The surface this binder covers, on a barstar family protein from Brevundimonas sp., is a helix and its neighboring loops, where aromatic side chains lie among acidic ones. The binder is a helical miniprotein of 83 residues. All structures and binding changes here are computed, and none has been checked by measurement.

Target: MPLRLEIESGKIDGLEDVHDLVAELPGLPIWFGRNLDALSELAYFVKEPLDIVLINSSALERRLGRRDYKALMSTLEDIRDSPNDDPNWQPVTLTLTPLRR

Starting binder: PPKPEEMTPEQRAIFERRKAKVMKMVNSQSEAFEGTPFLEQDAKEVARRLDEAGLLDLKELADIAIEVMHEMYAKLQEAKARQ

The predicted pose of the binder on its target:
Amino acid sequence: MPLRLEIESGKIDGLEDVHDLVAELPGLPIWFGRNLDALSELAYFVKEPLDIVLINSSALERRLGRRDYKALMSTLEDIRDSPNDDPNWQPVTLTLTPLRR
Amino acid sequence: PPKPEEMTPEQRAIFERRKAKVMKMVNSQSEAFEGTPFLEQDAKEVARRLDEAGLLDLKELADIAIEVMHEMYAKLQEAKARQ
Repeated sequence: MPLRLEIESGKIDGLEDVHDLVAELPGLPIWFGRNLDALSELAYFVKEPLDIVLINSSALERRLGRRDYKALMSTLEDIRDSPNDDPNWQPVTLTLTPLRR
Repeated sequence: PPKPEEMTPEQRAIFERRKAKVMKMVNSQSEAFEGTPFLEQDAKEVARRLDEAGLLDLKELADIAIEVMHEMYAKLQEAKARQ
């Protein structure tokens, strides 16, 4: 079964909350970096397919501010796309649910 | 898996591209070793271990690099514990 990284916008008050969620993923090294550069390489560190789900994603920009929101979204897209040129390495999906209903 | 000296030019290109991707991942963790800088010489040792392995598979190369970083982290923790 895929691993799930669920980012619920109502529970996010800053990037540290996102890093807290990432740190809960099973099998991640204890030394895994708590910064966006390290996070962008997450696909190398998971042993199972990973589903990243942003719940109420249209509210996330308000919770983080524009700068952090853009940086996080760019990072999540990098996770999804890295390392996509290996046909046996497609472990990450990114799903946005703009409104929680 | 072929050793570096046994690789065709095409295999060498694949290896170098995949090694470069793995080294980018290694360097992205450099500030994150719990506030201890990952030194340039540590990255060079990871690169040396990848060259020694000479594997073409991206996942296998990444796994080697992560294992070497585990070793480096463990040595750092042992050194801190003795201070």

Each mutant is built on the running best, initially the starting design. The first is Met25→Arg in binder helix 1, where methionine rests against target Glu41, Tyr44 and Phe45. Predicted binding deteriorates sharply, and no reliable bound arrangement emerges. Burying a charge against the aromatic rings probably costs more than pairing with Glu41 could repay.

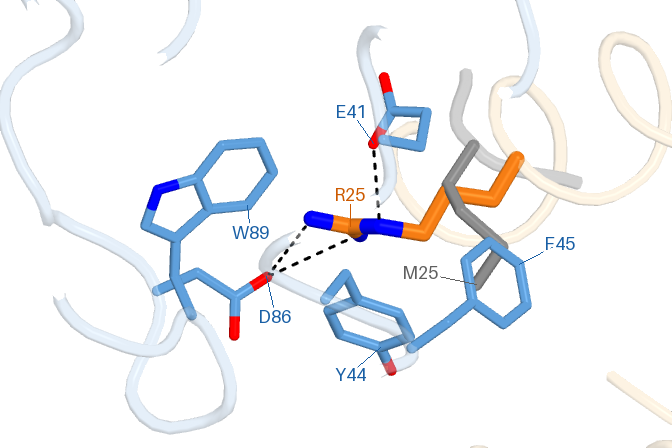
Met25→Arg, with the old side chain gray, the new one orange, and target residues including Glu41, Tyr44 and Phe45 blue. Here and below, any dashes link polar atoms that lie close in one sampled model; only those that persist from model to model count as bonds in the text.

Met25→Lys puts a slimmer cation beside the same target residues. The computed verdict is strongly destabilizing for binding. The binder's placement is again uncertain, suggesting that lysine's hydrocarbon stem cannot make up for its charged tip.

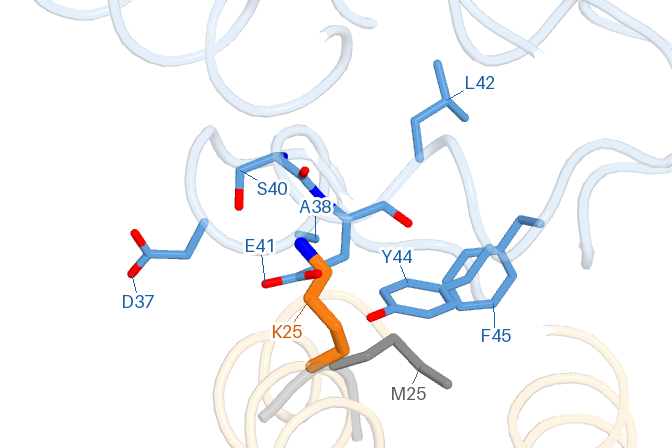
Met25→Lys, overlaid on the earlier pose by target Glu41, Tyr44 and Phe45.

Met69→Tyr changes a residue in binder helix 3 that lies against target Trp31. This mutant is predicted to perform far worse than the running best. There is no trustworthy complex to inspect, but a rigid ring may not fit where flexible methionine does.

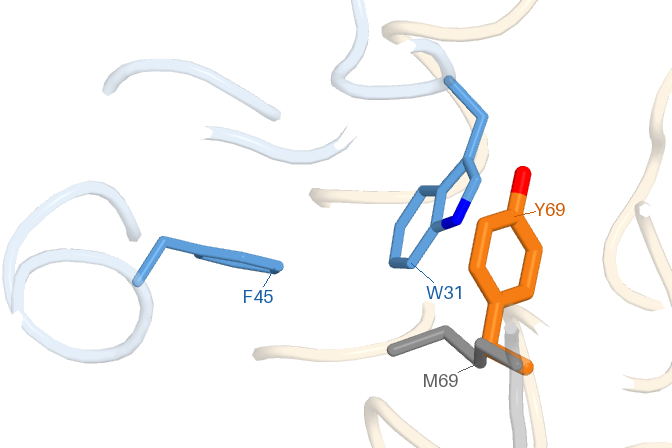
Met69→Tyr, overlaid on the earlier pose by target Trp31 and Phe45.

Ala32→Thr enlarges a helix 1 side chain touching target Gly33. With this change, the binder is expected to bind about as strongly. Threonine keeps the contact, so there seems to be room for it. Elsewhere, binder Asp57 gains a hydrogen bond to target Asn88, while binder Lys59 nears the like charge of target Lys47. Alanine stays.

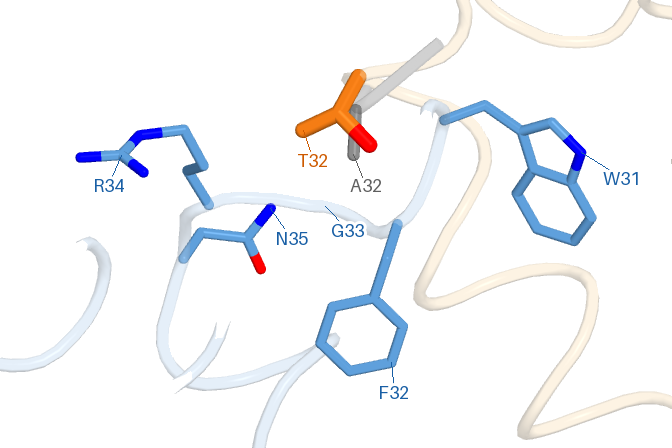
Ala32→Thr beside target Trp31 through Asn35.

Glu34→Met removes a charge from a binder loop that has no lasting contact with the target there. One would expect this mutant to bind about as tightly as the running best. Methionine finds no regular partner either, which probably explains the indifference, and glutamate is kept.

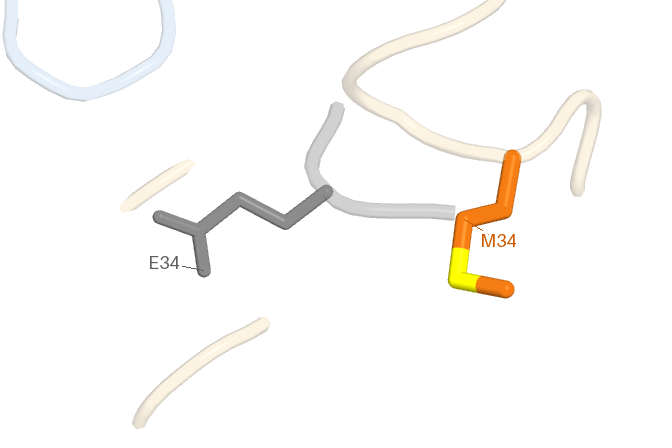
Glu34→Met, with the old binder overlaid on the new pose and no target residue near enough to draw.

Gln29→Val alters a helix 1 residue that nestles among target Trp31, Phe32, Ala38 and Phe45 and hydrogen-bonds to the backbone of Gly33. In the prediction, the hold on the target weakens greatly. No convincing pose remains, plausibly because valine has neither glutamine's reach nor its amide.

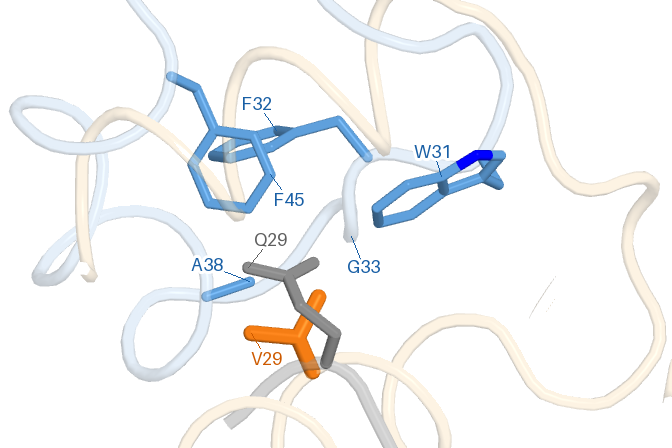
Gln29→Val, overlaid on the earlier pose by target Trp31, Phe32, Gly33, Ala38 and Phe45.

Lys24→Leu replaces the helix 1 lysine that forms a salt bridge with target Glu41. Modelled binding deteriorates severely, and the binder cannot be placed with confidence. Leucine offers a carboxylate no partner, so the charge pair likely helps position this helix.

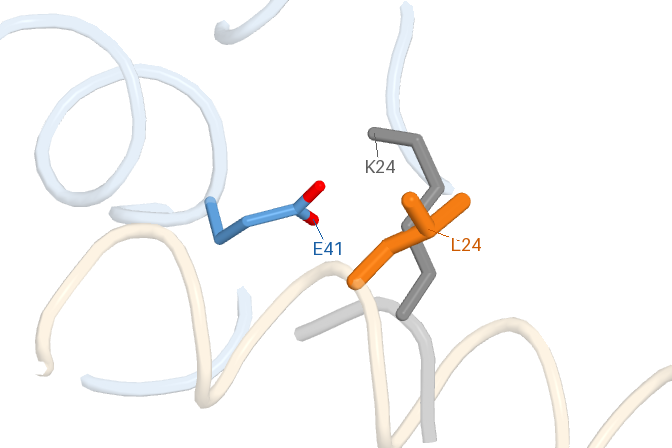
Lys24→Leu, overlaid on the earlier pose by target Glu41.

Leu58→Asn swaps a helix 3 leucine leaning on target Tyr44 for a small amide. The change is computed to be heavily destabilizing for binding. The complex is poorly defined, presumably because the tyrosine ring loses a nonpolar neighbor.

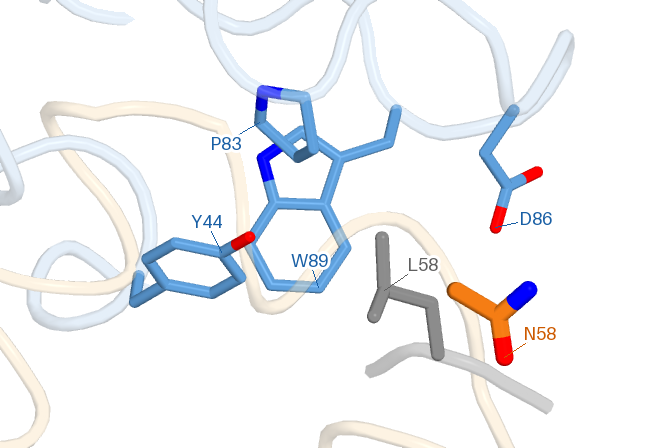
Leu58→Asn, overlaid on the earlier pose by target Tyr44, Asp86 and Trp89.

His70→Asn changes a helix 3 residue that touches target Pro29 and Trp31 and hydrogen-bonds to the latter. The mutant is predicted to outperform the running best and takes its place. Asparagine keeps a hydrogen bond to Trp31 but lets go of Pro29. Binder Lys21 also loses its salt bridge to target Asp85, and binder Ile66 its contact with Trp31. These losses do not explain a gain, though the histidine ring may have been an awkward fit.

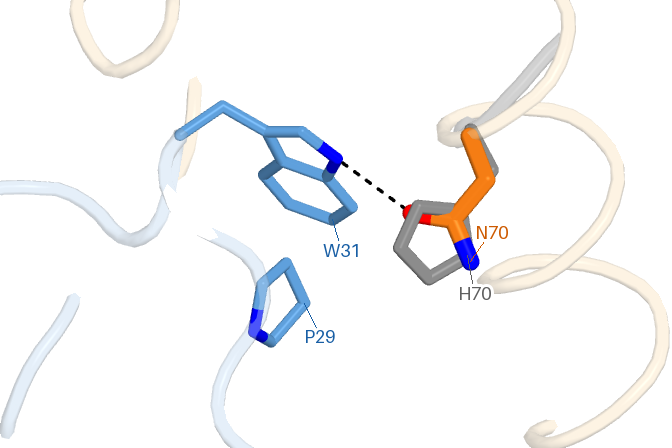
His70→Asn beside target Pro29 and Trp31.

With Asn70 carried forward, Gln29→Thr revisits the binder glutamine that reaches among the target's aromatics to Gly33. So changed, the binder is expected to bind far less strongly. Its position becomes unreliable. Threonine can form hydrogen bonds but, like valine, is branched and probably too short.

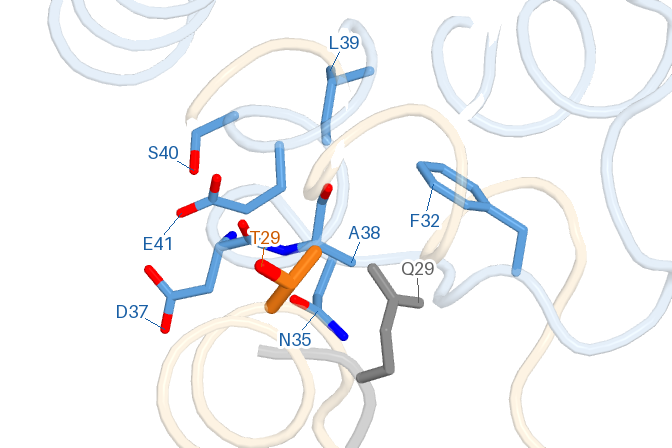
Gln29→Thr, overlaid on the earlier pose by target Phe32, Asn35 and Ala38.

Gln29→Arg puts a longer side chain into that same niche. One would expect much weaker binding than with the running best. Arginine only grazes target Trp31 and Gly33. Together with valine and threonine, this suggests that the site needs a neutral polar group at just glutamine's distance.

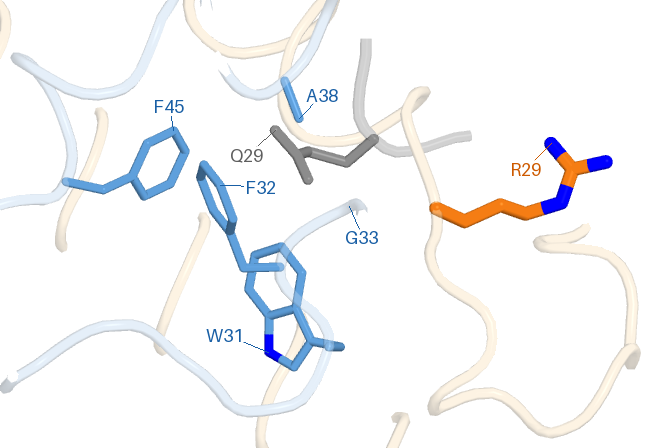
Gln29→Arg with target Trp31, Phe32, Gly33, Ala38 and Phe45.

Asn70→Met replaces the binder amide hydrogen-bonded to target Trp31. The predicted hold on the target persists essentially unchanged, and asparagine stays. Methionine lies against the tryptophan without the hydrogen bond, so nonpolar contact can apparently substitute for it.

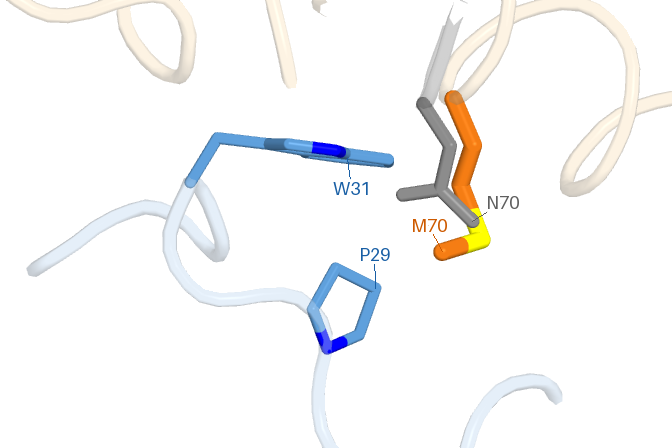
Asn70→Met beside target Pro29 and Trp31.

Leu58→Tyr changes a binder leucine that, in the running best, touches target Tyr44, Asp86 and Trp89. Computed binding deteriorates. Tyrosine still meets Tyr44 and Asp86, its backbone hydrogen-bonds to Asp86, and binder Ile66 regains target Trp31. Contact with Trp89 is lost, however, and the flat ring may suit this hollow less well than leucine does.

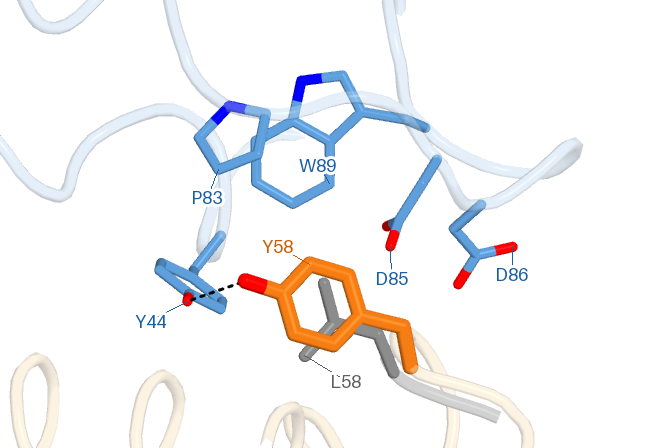
Leu58→Tyr among target Tyr44, Asp86 and Trp89.

Leu58→Phe offers the same target neighbors a ring without the hydroxyl. The predicted effect on binding is destabilizing. Phenylalanine keeps all of leucine's partners and adds target Pro83, while binder Lys21 gains a backbone hydrogen bond with target Tyr44. The contacts alone do not explain the decline, but both aromatic mutants point toward a mismatch in size or shape.

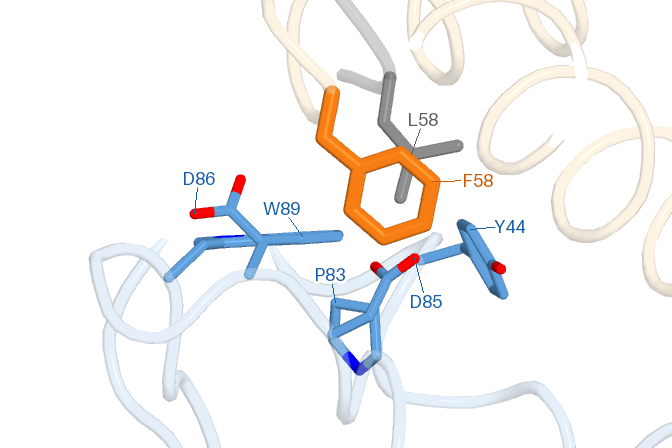
Leu58→Phe among target Tyr44, Pro83, Asp86 and Trp89.

Met25→Phe places an uncharged ring where the binder's methionine meets target Glu41, Tyr44 and Phe45. This mutant is modelled as performing far worse than the running best, with no dependable pose. Since arginine and lysine also fare badly, the site seems to need a side chain that is both nonpolar and pliable.

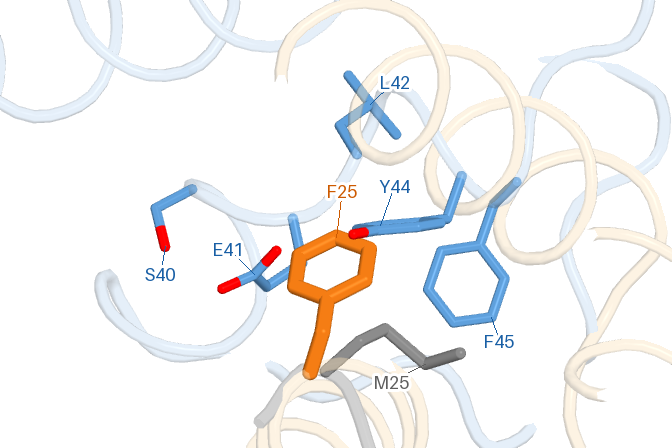
Met25→Phe, overlaid on the earlier pose by target Glu41, Tyr44 and Phe45.

Asp42→Met lies in binder helix 2, where aspartate makes no persistent contact with the target. With this change the binder is predicted to bind more strongly, and it becomes the running best. Methionine does not engage the target either, but contacts shift elsewhere. Binder Gln29 and Glu31 gain hydrogen bonds to the backbones of target Ala38 and Arg34, respectively, and the backbone of binder Leu58 gains one to target Asp86. Binder Phe33 leaves target Trp31. The benefit is presumably indirect, perhaps through better packing of the binder's own helices.

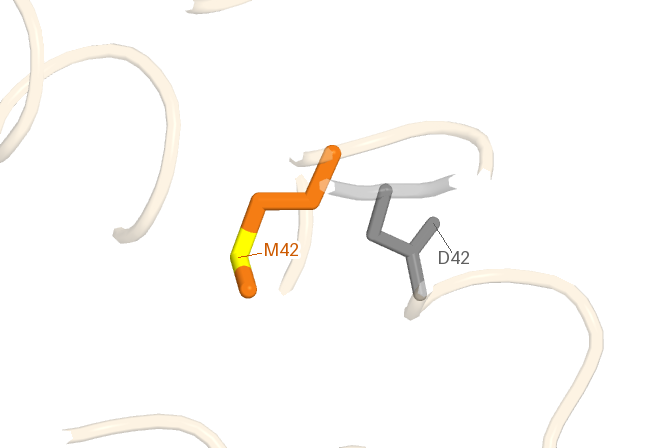
Asp42→Met, with no target residue near enough to draw.

On that background, Asn70→Glu puts an acid where the binder's asparagine now both touches and hydrogen-bonds to target Trp31. The modelled hold on the target stays about the same, so asparagine is retained. Glutamate preserves both interactions, which likely explains the tolerance. Binder Glu31 gains a hydrogen bond to target Asn35, while binder Ile66 loses contact with Trp31.

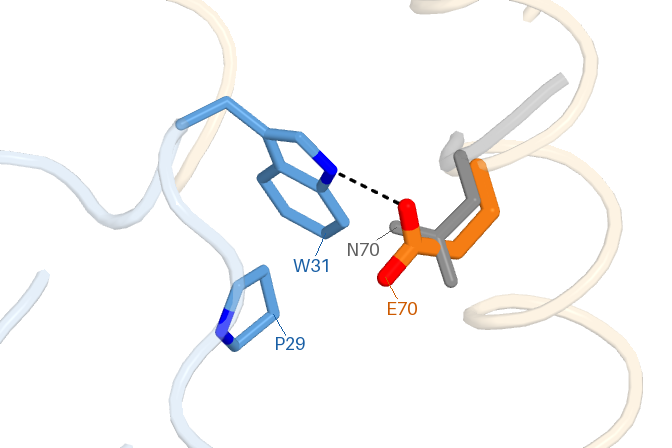
Asn70→Glu beside target Pro29 and Trp31.

The best design overall carries His70→Asn and Asp42→Met, and is predicted to bind far better than the starting one.

Final binder: PPKPEEMTPEQRAIFERRKAKVMKMVNSQSEAFEGTPFLEQMAKEVARRLDEAGLLDLKELADIAIEVMNEMYAKLQEAKARQ

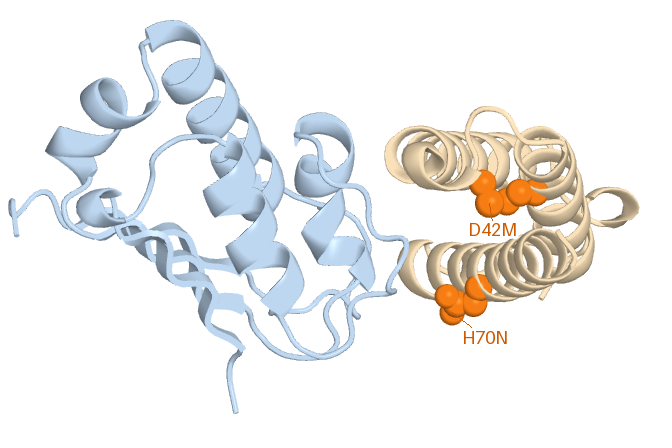
The final complex, with the target pale blue, the binder pale orange, and His70→Asn and Asp42→Met as orange spheres.

For this target, the predictions favor a helix 1 that supplies a positive Lys24 for target Glu41, a flexible, nonpolar Met25 for Tyr44 and Phe45, and a Gln29 whose amide reaches the target backbone. On helix 3 they favor aliphatic Leu58 by target Tyr44 and Trp89, with binder Ile66, Met69 and Tyr73 around target Trp31. Binder position 70 does about equally well with asparagine, methionine or glutamate, and away from the interface methionine is preferred to aspartate at 42. On the binder, they argue against a positive charge or phenylalanine at 25, short branched residues or arginine at 29, asparagine or aromatic rings at 58, tyrosine at 69, histidine at 70, and trading the salt bridge at 24 for leucine.